Engineer: How does an antibody grip a surface where lysines, an arginine and several acids lie among nonpolar side chains, many of them on loops? That is the problem at this site on the tRNA-binding domain of methionine–tRNA ligase from Listeria monocytogenes serotype 4b.

The target is: DFDKIDLRVAEVKQVDKVKKADKLLCFQLDLGEGKLRQVLSGIAEFYQPEELIGKKVIVVSNLKPVKLRGLMSEGMILSGEKDGKLSVIEASSALPNGAKVK

The starting Fv is: VH: QVQLVQSGAEVKKPGASVKVSCKASGYTFTNYFINWMRQAPGQGLEWMGWISPDIGVTTYADKFQGRVTFTLDTSISTAYMELSRLRSDDTAVYYCARQGAKPETDVIAFDIWGQGTLVTVSS VL: DVVMTQSPLSLPVTLGQPASISCRSSQSLLDDYGDSLLHWYLQKPGQSPQLLIYLVSDRFSGVPDRFSGSGSGTDFTLKISRVEAEDVGVYYCMQDLDQPSTFGQGTKLEIK

Folding the sequences together gives this model.
Amino acid sequence: DFDKIDLRVAEVKQVDKVKKADKLLCFQLDLGEGKLRQVLSGIAEFYQPEELIGKKVIVVSNLKPVKLRGLMSEGMILSGEKDGKLSVIEASSALPNGAKVK
Amino acid sequence: QVQLVQSGAEVKKPGASVKVSCKASGYTFTNYFINWMRQAPGQGLEWMGWISPDIGVTTYADKFQGRVTFTLDTSISTAYMELSRLRSDDTAVYYCARQGAKPETDVIAFDIWGQGTLVTVSS
Amino acid sequence: DVVMTQSPLSLPVTLGQPASISCRSSQSLLDDYGDSLLHWYLQKPGQSPQLLIYLVSDRFSGVPDRFSGSGSGTDFTLKISRVEAEDVGVYYCMQDLDQPSTFGQGTKLEIK
């Protein structure tokens, strides 16, 4: 079952707040695909956009794209949460963009 | 002068295919989905699906799955809808409409529609 | 599929009087981020549909302020405070939460 989930290292290139969606951030992620991948995540309560730029995060990359608030989302950024504290799961800066997580 | 301009009316026989074009101008083509709808004479609107010009992902309403194909030519900012194995009940006006797909687009509904393309399927 | 039910289907109105159109969905249109994904379109005679209201209550650019939308969850209303001759046409609500996106049957507004 784990092998069915395609997890990839992605570098955060751009993050925007979404108008009238206070909990939602819109990410442009570099997975080494020759263009950026847009992914939405409901973590705005825990981060300002500038904190996220340049981080290497882990993305579920093989999800069916969905529209969230009319915006395309092409994956899911992994987060850890405990005791009301949330953080994105970060990968080593030594890993290239698009590296497979196994 | 944001607009979507569709190809002209078509008359087809049952069993044929039709390909309708939808040319965009006045905006960044890849910032918007293209949705396709149809409207049979005297009837309401029916959604057929959408295509993302940025990544080429398509979604088709189940009713049309297997008969409809959405494609793009981004070099000329044009979307296409092809419907095959036409039946008389496919007679309708077919519309394309854009829908904002990026955070910088203000409107996330179908804000600009093409003028419509009448497709008539008759024996 | 989410079923959108409009009422009335035919709405004769005297010029200058208010009009109200109801739209009910078969399931909640509230997304995880606090918006109901419900939009209103007007199709004037012989024309393509045009956007009036999106996200329940946000007026599209150029739409007069006599048009307003309200509602939540499953029950939504479009109101026209003072009907003008240019308002004649068929009004559609549409949901865009679940695929396939679906429209109401339409409400034909006409001047009596």

Analyst: Buried charges generally need partners, and nonpolar patches need a close fit. Every structure and binding effect discussed here is computed, not measured. Numbering runs sequentially along each chain; antibody residues are labelled heavy or light, and all others are the target's.

Engineer: The first step combines heavy Val57Phe, heavy Pro103Gln, light Tyr33Leu and light Asp35Tyr. The valine touches Pro65, the proline Asp16 and Cys26, and the tyrosine Leu24, while the aspartate pairs with Arg69. What happens?

Analyst: Computed binding goes down, so the starting Fv remains the working design. The mutant cannot be placed reliably on the target, and no single mutation can be blamed.

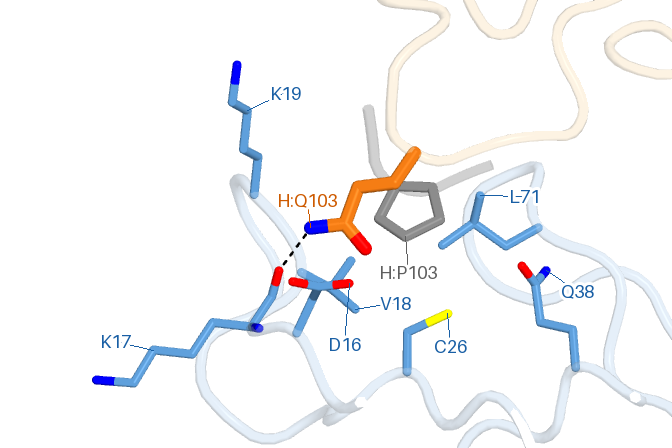
Heavy Pro103Gln near Asp16, Cys26 and Gln38, with the old side chain gray, the new one orange and target residues blue. These views use one predicted model apiece and draw its polar contacts as dashes; the text follows the consensus of the predictions, so the two can differ.

Engineer: What about heavy Lys102Gly? The lysine grazes Gln38 and Leu71.

Analyst: It is predicted to be neutral and is not kept. Lys19 gains a backbone hydrogen bond with heavy Pro103 but loses its salt bridge with heavy Asp106, perhaps an even trade.

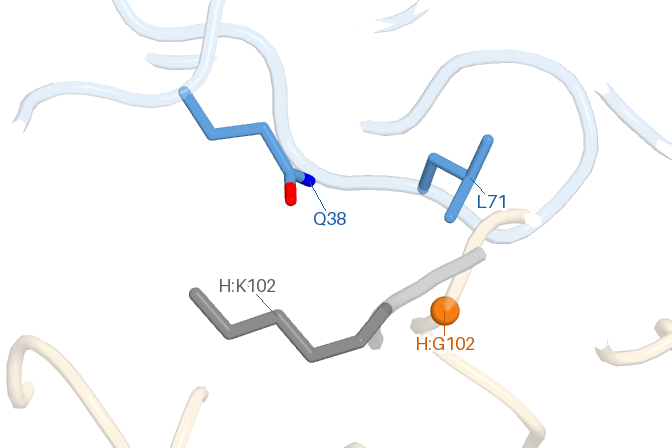
Heavy Lys102Gly beside Gln38 and Leu71.

Engineer: Heavy Ala101 lightly touches Gln38, Gly70, Leu71 and Met72. How does heavy Ala101Met fare?

Analyst: Predicted affinity increases, and this becomes the working design. The methionine's backbone hydrogen-bonds to Gln38 and heavy Pro103 meets Leu71, although light Asp35 loses its salt bridge with Arg69. The larger residue may seat heavy CDR3 better.

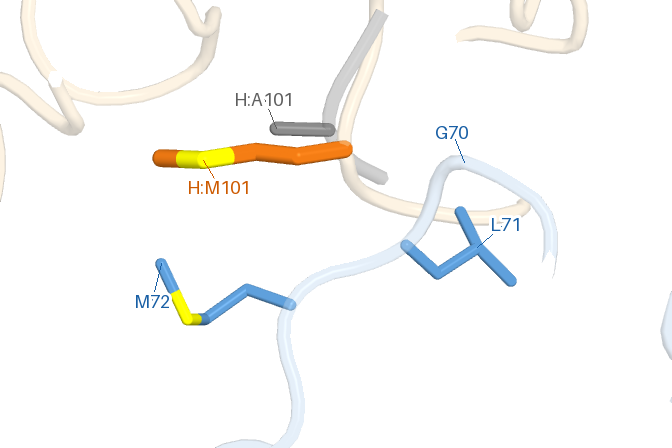
Heavy Ala101Met with Gly70, Leu71 and Met72.

Engineer: And light Gln99Met, in CDR3, where the glutamine just reaches Lys67?

Analyst: Computed binding holds level, so glutamine stays. Methionine finds no lasting contact, suggesting that this side chain contributes little.

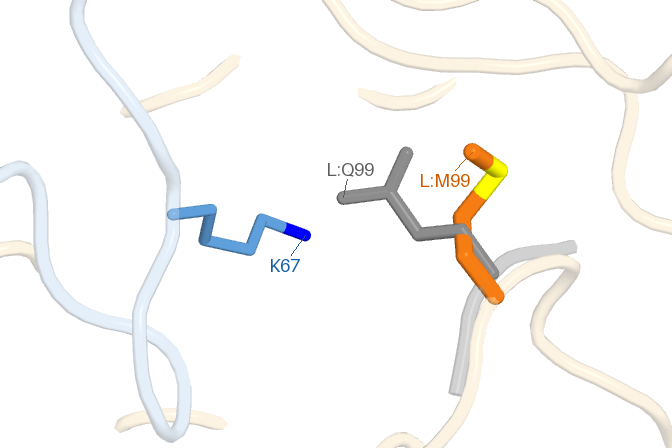
Light Gln99Met near Lys67.

Engineer: Light Gly34, in CDR1, skims Lys20, Ala21 and Arg69. What does light Gly34Asp do?

Analyst: It gives a poorer predicted binder and is dropped. The acid forms no salt bridge with Lys20 or Arg69, and light Tyr33 loses its backbone hydrogen bond with Asp22. Glycine may permit a loop shape that aspartate disfavors.

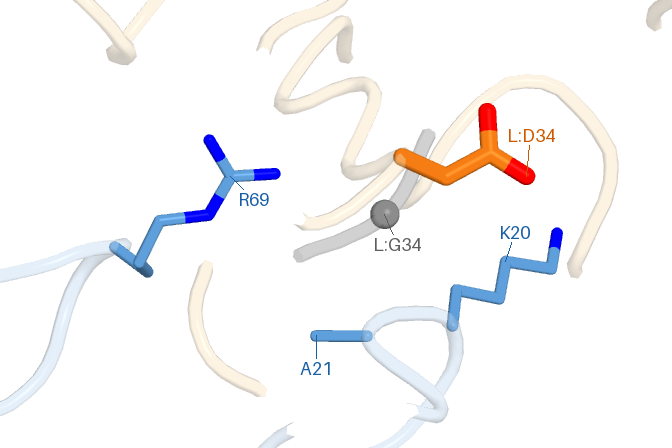
Light Gly34Asp with Lys20, Ala21 and Arg69.

Engineer: Next come heavy Ile55His, light Asp31Gln, light Leu55Gln and light Ser57Asp together. The isoleucine lies against Pro65, Met72 and Glu74, and the aspartate pairs with Arg69. The leucine rests on Lys19 and Lys20, and the serine hydrogen-bonds to Lys20.

Analyst: Predicted affinity decreases slightly, and none is kept. Heavy His55 hydrogen-bonds to Glu74, light Gln55 bonds to the Lys19 backbone, and light Asp57 pairs with Lys20. Losing the Arg69 salt bridge may outweigh those gains, but the step cannot separate them.

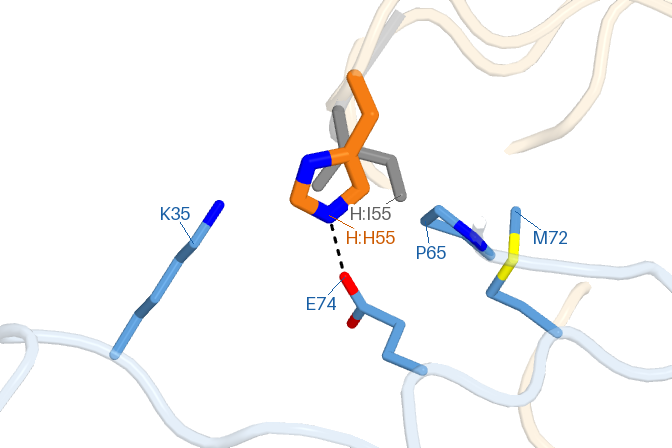
Heavy Ile55His among Lys35, Pro65, Met72 and Glu74.

Engineer: What of heavy Ser52Tyr, in CDR2, where serine brushes Met72?

Analyst: Predicted affinity is about the same, so serine remains. The ring settles against Met72, but heavy Ile55 loses Met72 and Glu74, which may cancel the gain.

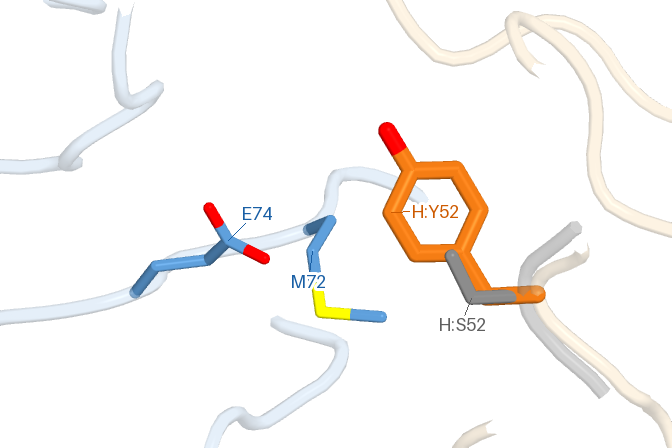
Heavy Ser52Tyr beside Met72 and Glu74.

Engineer: Now take heavy Met101Ala, heavy Lys102Gly, heavy Pro103Ile and light Asp58Asn. The methionine's backbone bonds to Gln38, and the lysine grazes Gln38 and Leu71. The proline touches Val18, Cys26 and Leu71, and the aspartate pairs with Lys19 and Lys20.

Analyst: The set is predicted to be neutral and is left behind. The glycine makes backbone hydrogen bonds with Lys19 and Arg69, and the isoleucine covers Val18 and Leu71. The alanine lacks the Gln38 bond, and the asparagine offers only a hydrogen bond to Lys20. Gains and losses plausibly balance.

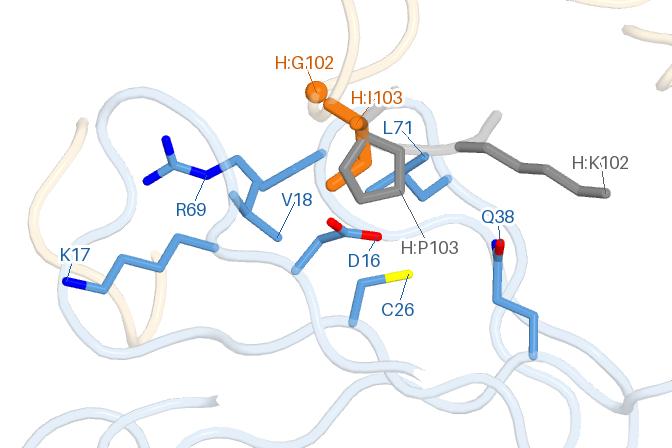
Heavy Pro103Ile and heavy Lys102Gly near Val18, Cys26, Arg69 and Leu71.

Engineer: Heavy Val57 rests on Pro65. What follows from heavy Val57Asp?

Analyst: The variant is less likely to bind, by the model, so valine stays. Aspartate touches Lys64 and Pro65 without forming a salt bridge, and heavy Trp50 loses Met72. An unpaired charge probably suits the proline ring poorly.

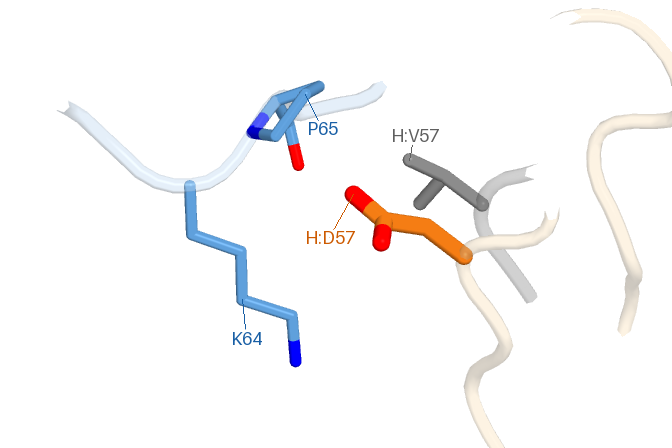
Heavy Val57Asp with Lys64 and Pro65.

Engineer: And light Gln99Ser, back at the fringe of Lys67?

Analyst: Computed binding hardly moves, and the mutation is not adopted. Like methionine, serine makes no persistent contact here.

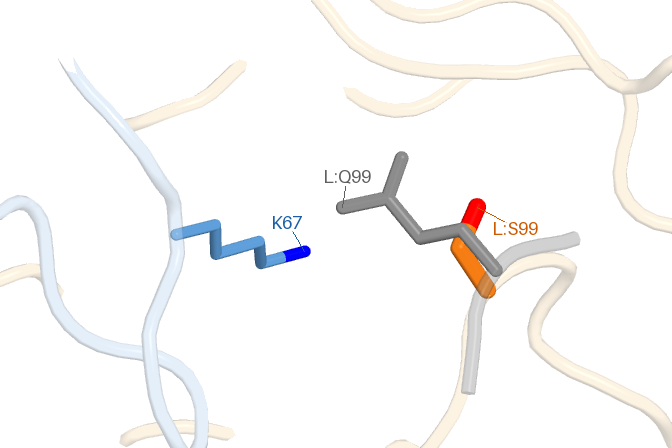
Light Gln99Ser near Lys67.

Engineer: Consider heavy Asp54Asn, heavy Pro103Ile, heavy Thr105Ser and light Asp98Gly. Heavy Asp54 pairs with Lys35 but lies near the like charge of Glu74. The proline touches Val18, Cys26 and Leu71, and the other two have no stable contacts.

Analyst: This is a slightly better predicted binder, and all four enter the working design. The isoleucine lies against Asp16, Val18 and Cys26, with its backbone bonded to Gln38, while heavy Met101 gains a backbone bond with Met72. The asparagine only grazes Met72 and Glu74, and the serine and glycine stay unengaged. Less repulsion and a better seated CDR3 could both help, though neither is isolated.

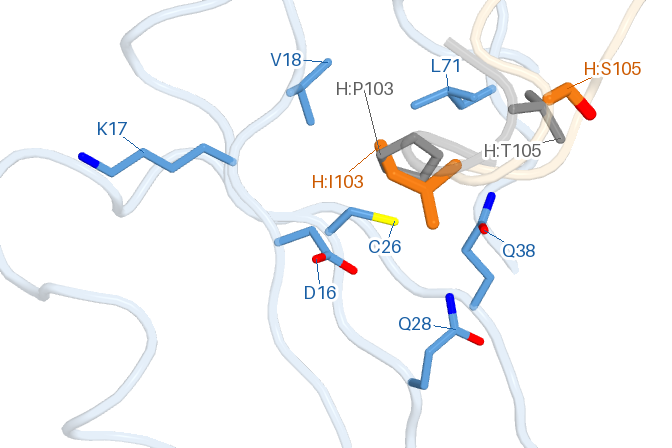
Heavy Pro103Ile and heavy Thr105Ser with Asp16, Val18, Cys26 and Gln38.

Engineer: How does heavy Ser52Tyr behave in this background? Serine still just reaches Met72.

Analyst: Again it is predicted to be neutral and is set aside. Tyrosine contacts Met72, but heavy Met101 loses its bonds to Gln38 and Met72, apparently another exchange.

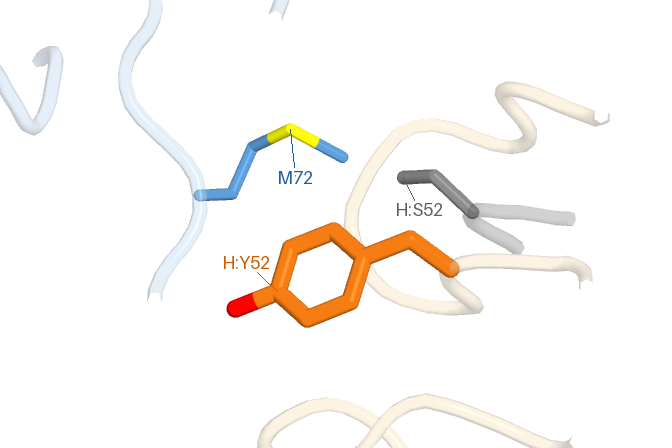
Heavy Ser52Tyr beside Met72.

Engineer: Heavy Ile55 now leans only on Pro65. What about heavy Ile55Ala?

Analyst: Predicted affinity is essentially unchanged, as is the working design. Alanine scarcely reaches Pro65, so isoleucine's bulk seems dispensable.

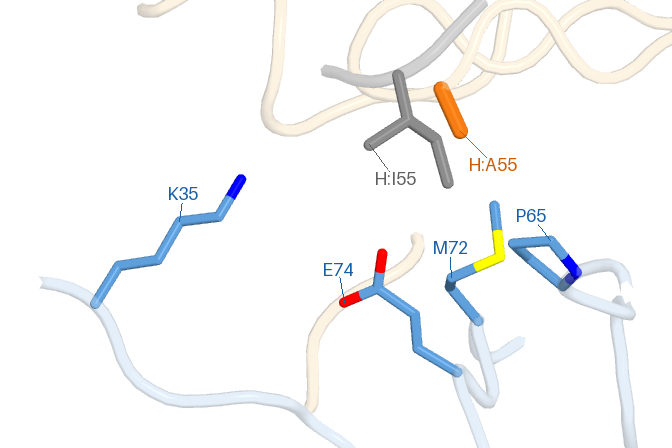
Heavy Ile55Ala near Pro65, Met72 and Glu74.

Engineer: And light Gly34Met? The glycine skims Lys20, Ala21, Asp22 and Arg69.

Analyst: Computed binding goes down, so glycine stays. Methionine touches Asp22, but light Tyr33 loses Gly42, Leu68 and its backbone bond with Lys23. Both an acidic and a nonpolar replacement disturb that tyrosine, suggesting that the loop depends on glycine's small size or flexibility.

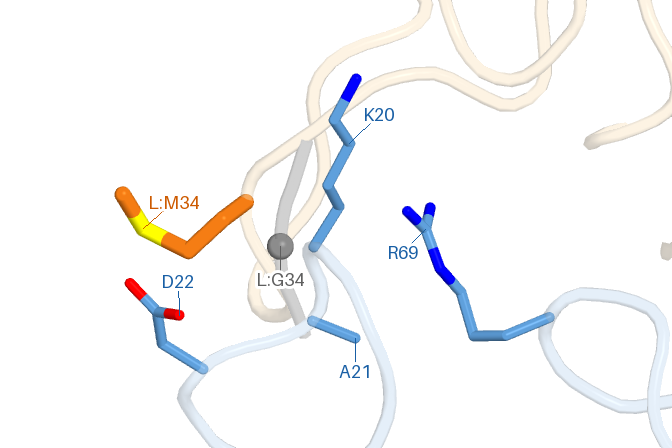
Light Gly34Met with Lys20, Ala21, Asp22 and Arg69.

Engineer: This step joins heavy Met101Ala, heavy Lys102Gly, light Tyr33Phe and light Gln99Met. The methionine holds Gln38 and Met72, the lysine grazes Gln38 and Leu71, and the glutamine has no steady partner. The tyrosine touches Leu24, Gly42, Leu68 and Arg69, with backbone bonds to Asp22 and Lys23.

Analyst: The combination is predicted to be deleterious and is discarded. The antibody shifts, and the phenylalanine retains only Leu24. The alanine touches Leu71, the glycine bonds to the Lys19 backbone, and light Met99 stays unengaged. Loosening two loops at once may explain it, but the individual costs are unknown.

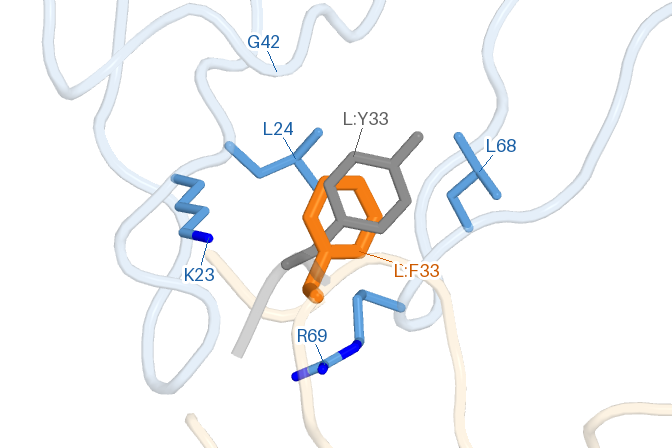
Light Tyr33Phe among Lys23, Leu24, Gly42, Leu68 and Arg69.

Engineer: Heavy Ile108 sits against Gly70. What does heavy Ile108Asp give?

Analyst: Predicted affinity decreases, and isoleucine is retained. Aspartate merely brushes Arg69 and Gly70, and heavy Met101 loses its backbone bonds. Nonpolar cover over Gly70 probably helps position the loop.

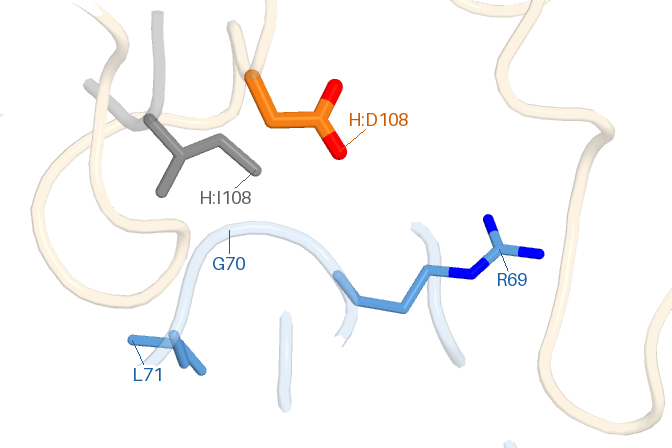
Heavy Ile108Asp near Arg69, Gly70 and Leu71.

Engineer: What about heavy Ile55Gln, at the Pro65 contact?

Analyst: Computed binding goes up slightly, and the mutation joins the working design. Glutamine hydrogen-bonds to Glu74, which may be worth more than the packing that alanine shows to be expendable. Histidine also bonds to Glu74, but its companion mutations obscure its effect.

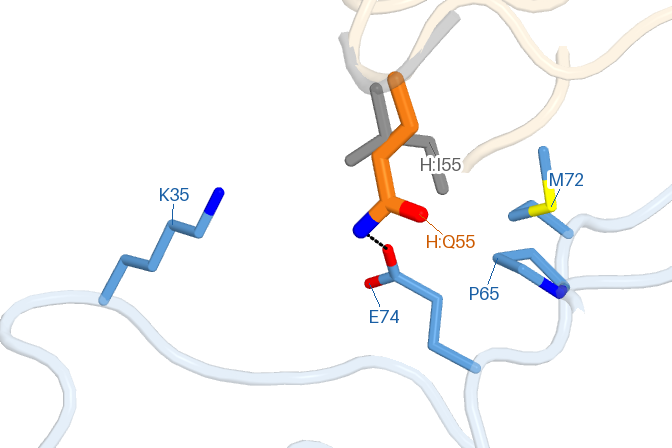
Heavy Ile55Gln with Lys35, Pro65, Met72 and Glu74.

Engineer: And heavy Thr58Pro, where threonine only grazes Lys64?

Analyst: It is a far poorer predicted binder and is rejected. Proline grazes Lys64 too, so that contact explains little. However, heavy Val57 loses Pro65, heavy Ile103 its Gln38 bond, and heavy Ile108 Gly70. Proline's rigid ring and missing amide hydrogen may distort the backbone.

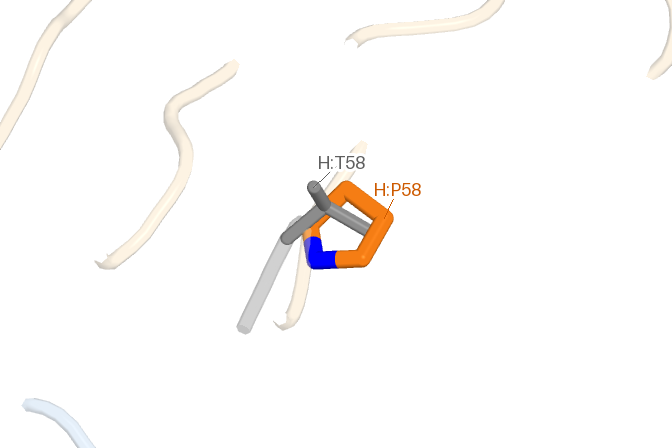
Heavy Thr58Pro, with no target residue close enough to be drawn.

Engineer: Which design comes out best overall?

Analyst: The one carrying heavy Asp54Asn, Ile55Gln, Ala101Met, Pro103Ile and Thr105Ser, plus light Asp98Gly. It is a far better predicted binder than the start, with moderate confidence in its modelled interface.

Its sequence is: VH: QVQLVQSGAEVKKPGASVKVSCKASGYTFTNYFINWMRQAPGQGLEWMGWISPNQGVTTYADKFQGRVTFTLDTSISTAYMELSRLRSDDTAVYYCARQGMKIESDVIAFDIWGQGTLVTVSS VL: DVVMTQSPLSLPVTLGQPASISCRSSQSLLDDYGDSLLHWYLQKPGQSPQLLIYLVSDRFSGVPDRFSGSGSGTDFTLKISRVEAEDVGVYYCMQDLGQPSTFGQGTKLEIK

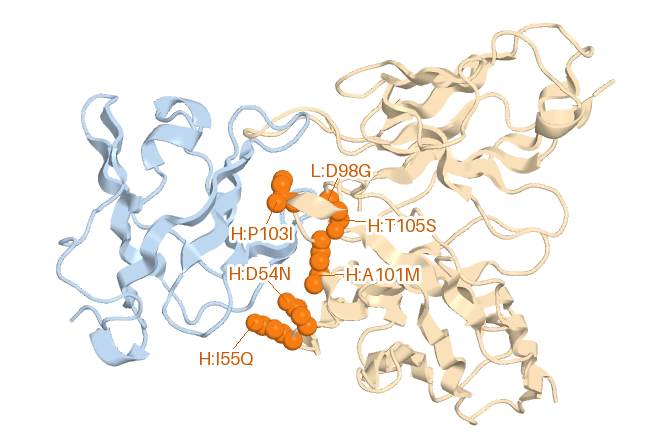
The whole final complex, target pale blue and binder pale orange, with side chains that differ from the start as orange spheres.

Engineer: So what does this target want from a binder?

Analyst: The predictions favor nonpolar side chains in heavy CDR3: Met101 on target Met72, heavy Ile103 on Val18 and Cys26, and heavy Ile108 over Gly70, with backbone bonds to Gln38. Heavy Phe33 and heavy Trp50 lay aromatic rings against Lys67. Heavy 57 suits valine beside Pro65, and heavy 55 modestly favors a hydrogen-bond donor for Glu74.

The light chain supplies acids for the basic residues: light Asp31 for Arg69, light Asp58 for Lys19 and Lys20, and light Asp96 for Lys67. Light Tyr33 spans the target's loops, apparently helped by glycine at light 34.

The predictions disfavor replacing that glycine, putting proline at heavy 58, or adding acids at heavy 57 or 108, where a positive charge lies nearby but no salt bridge forms.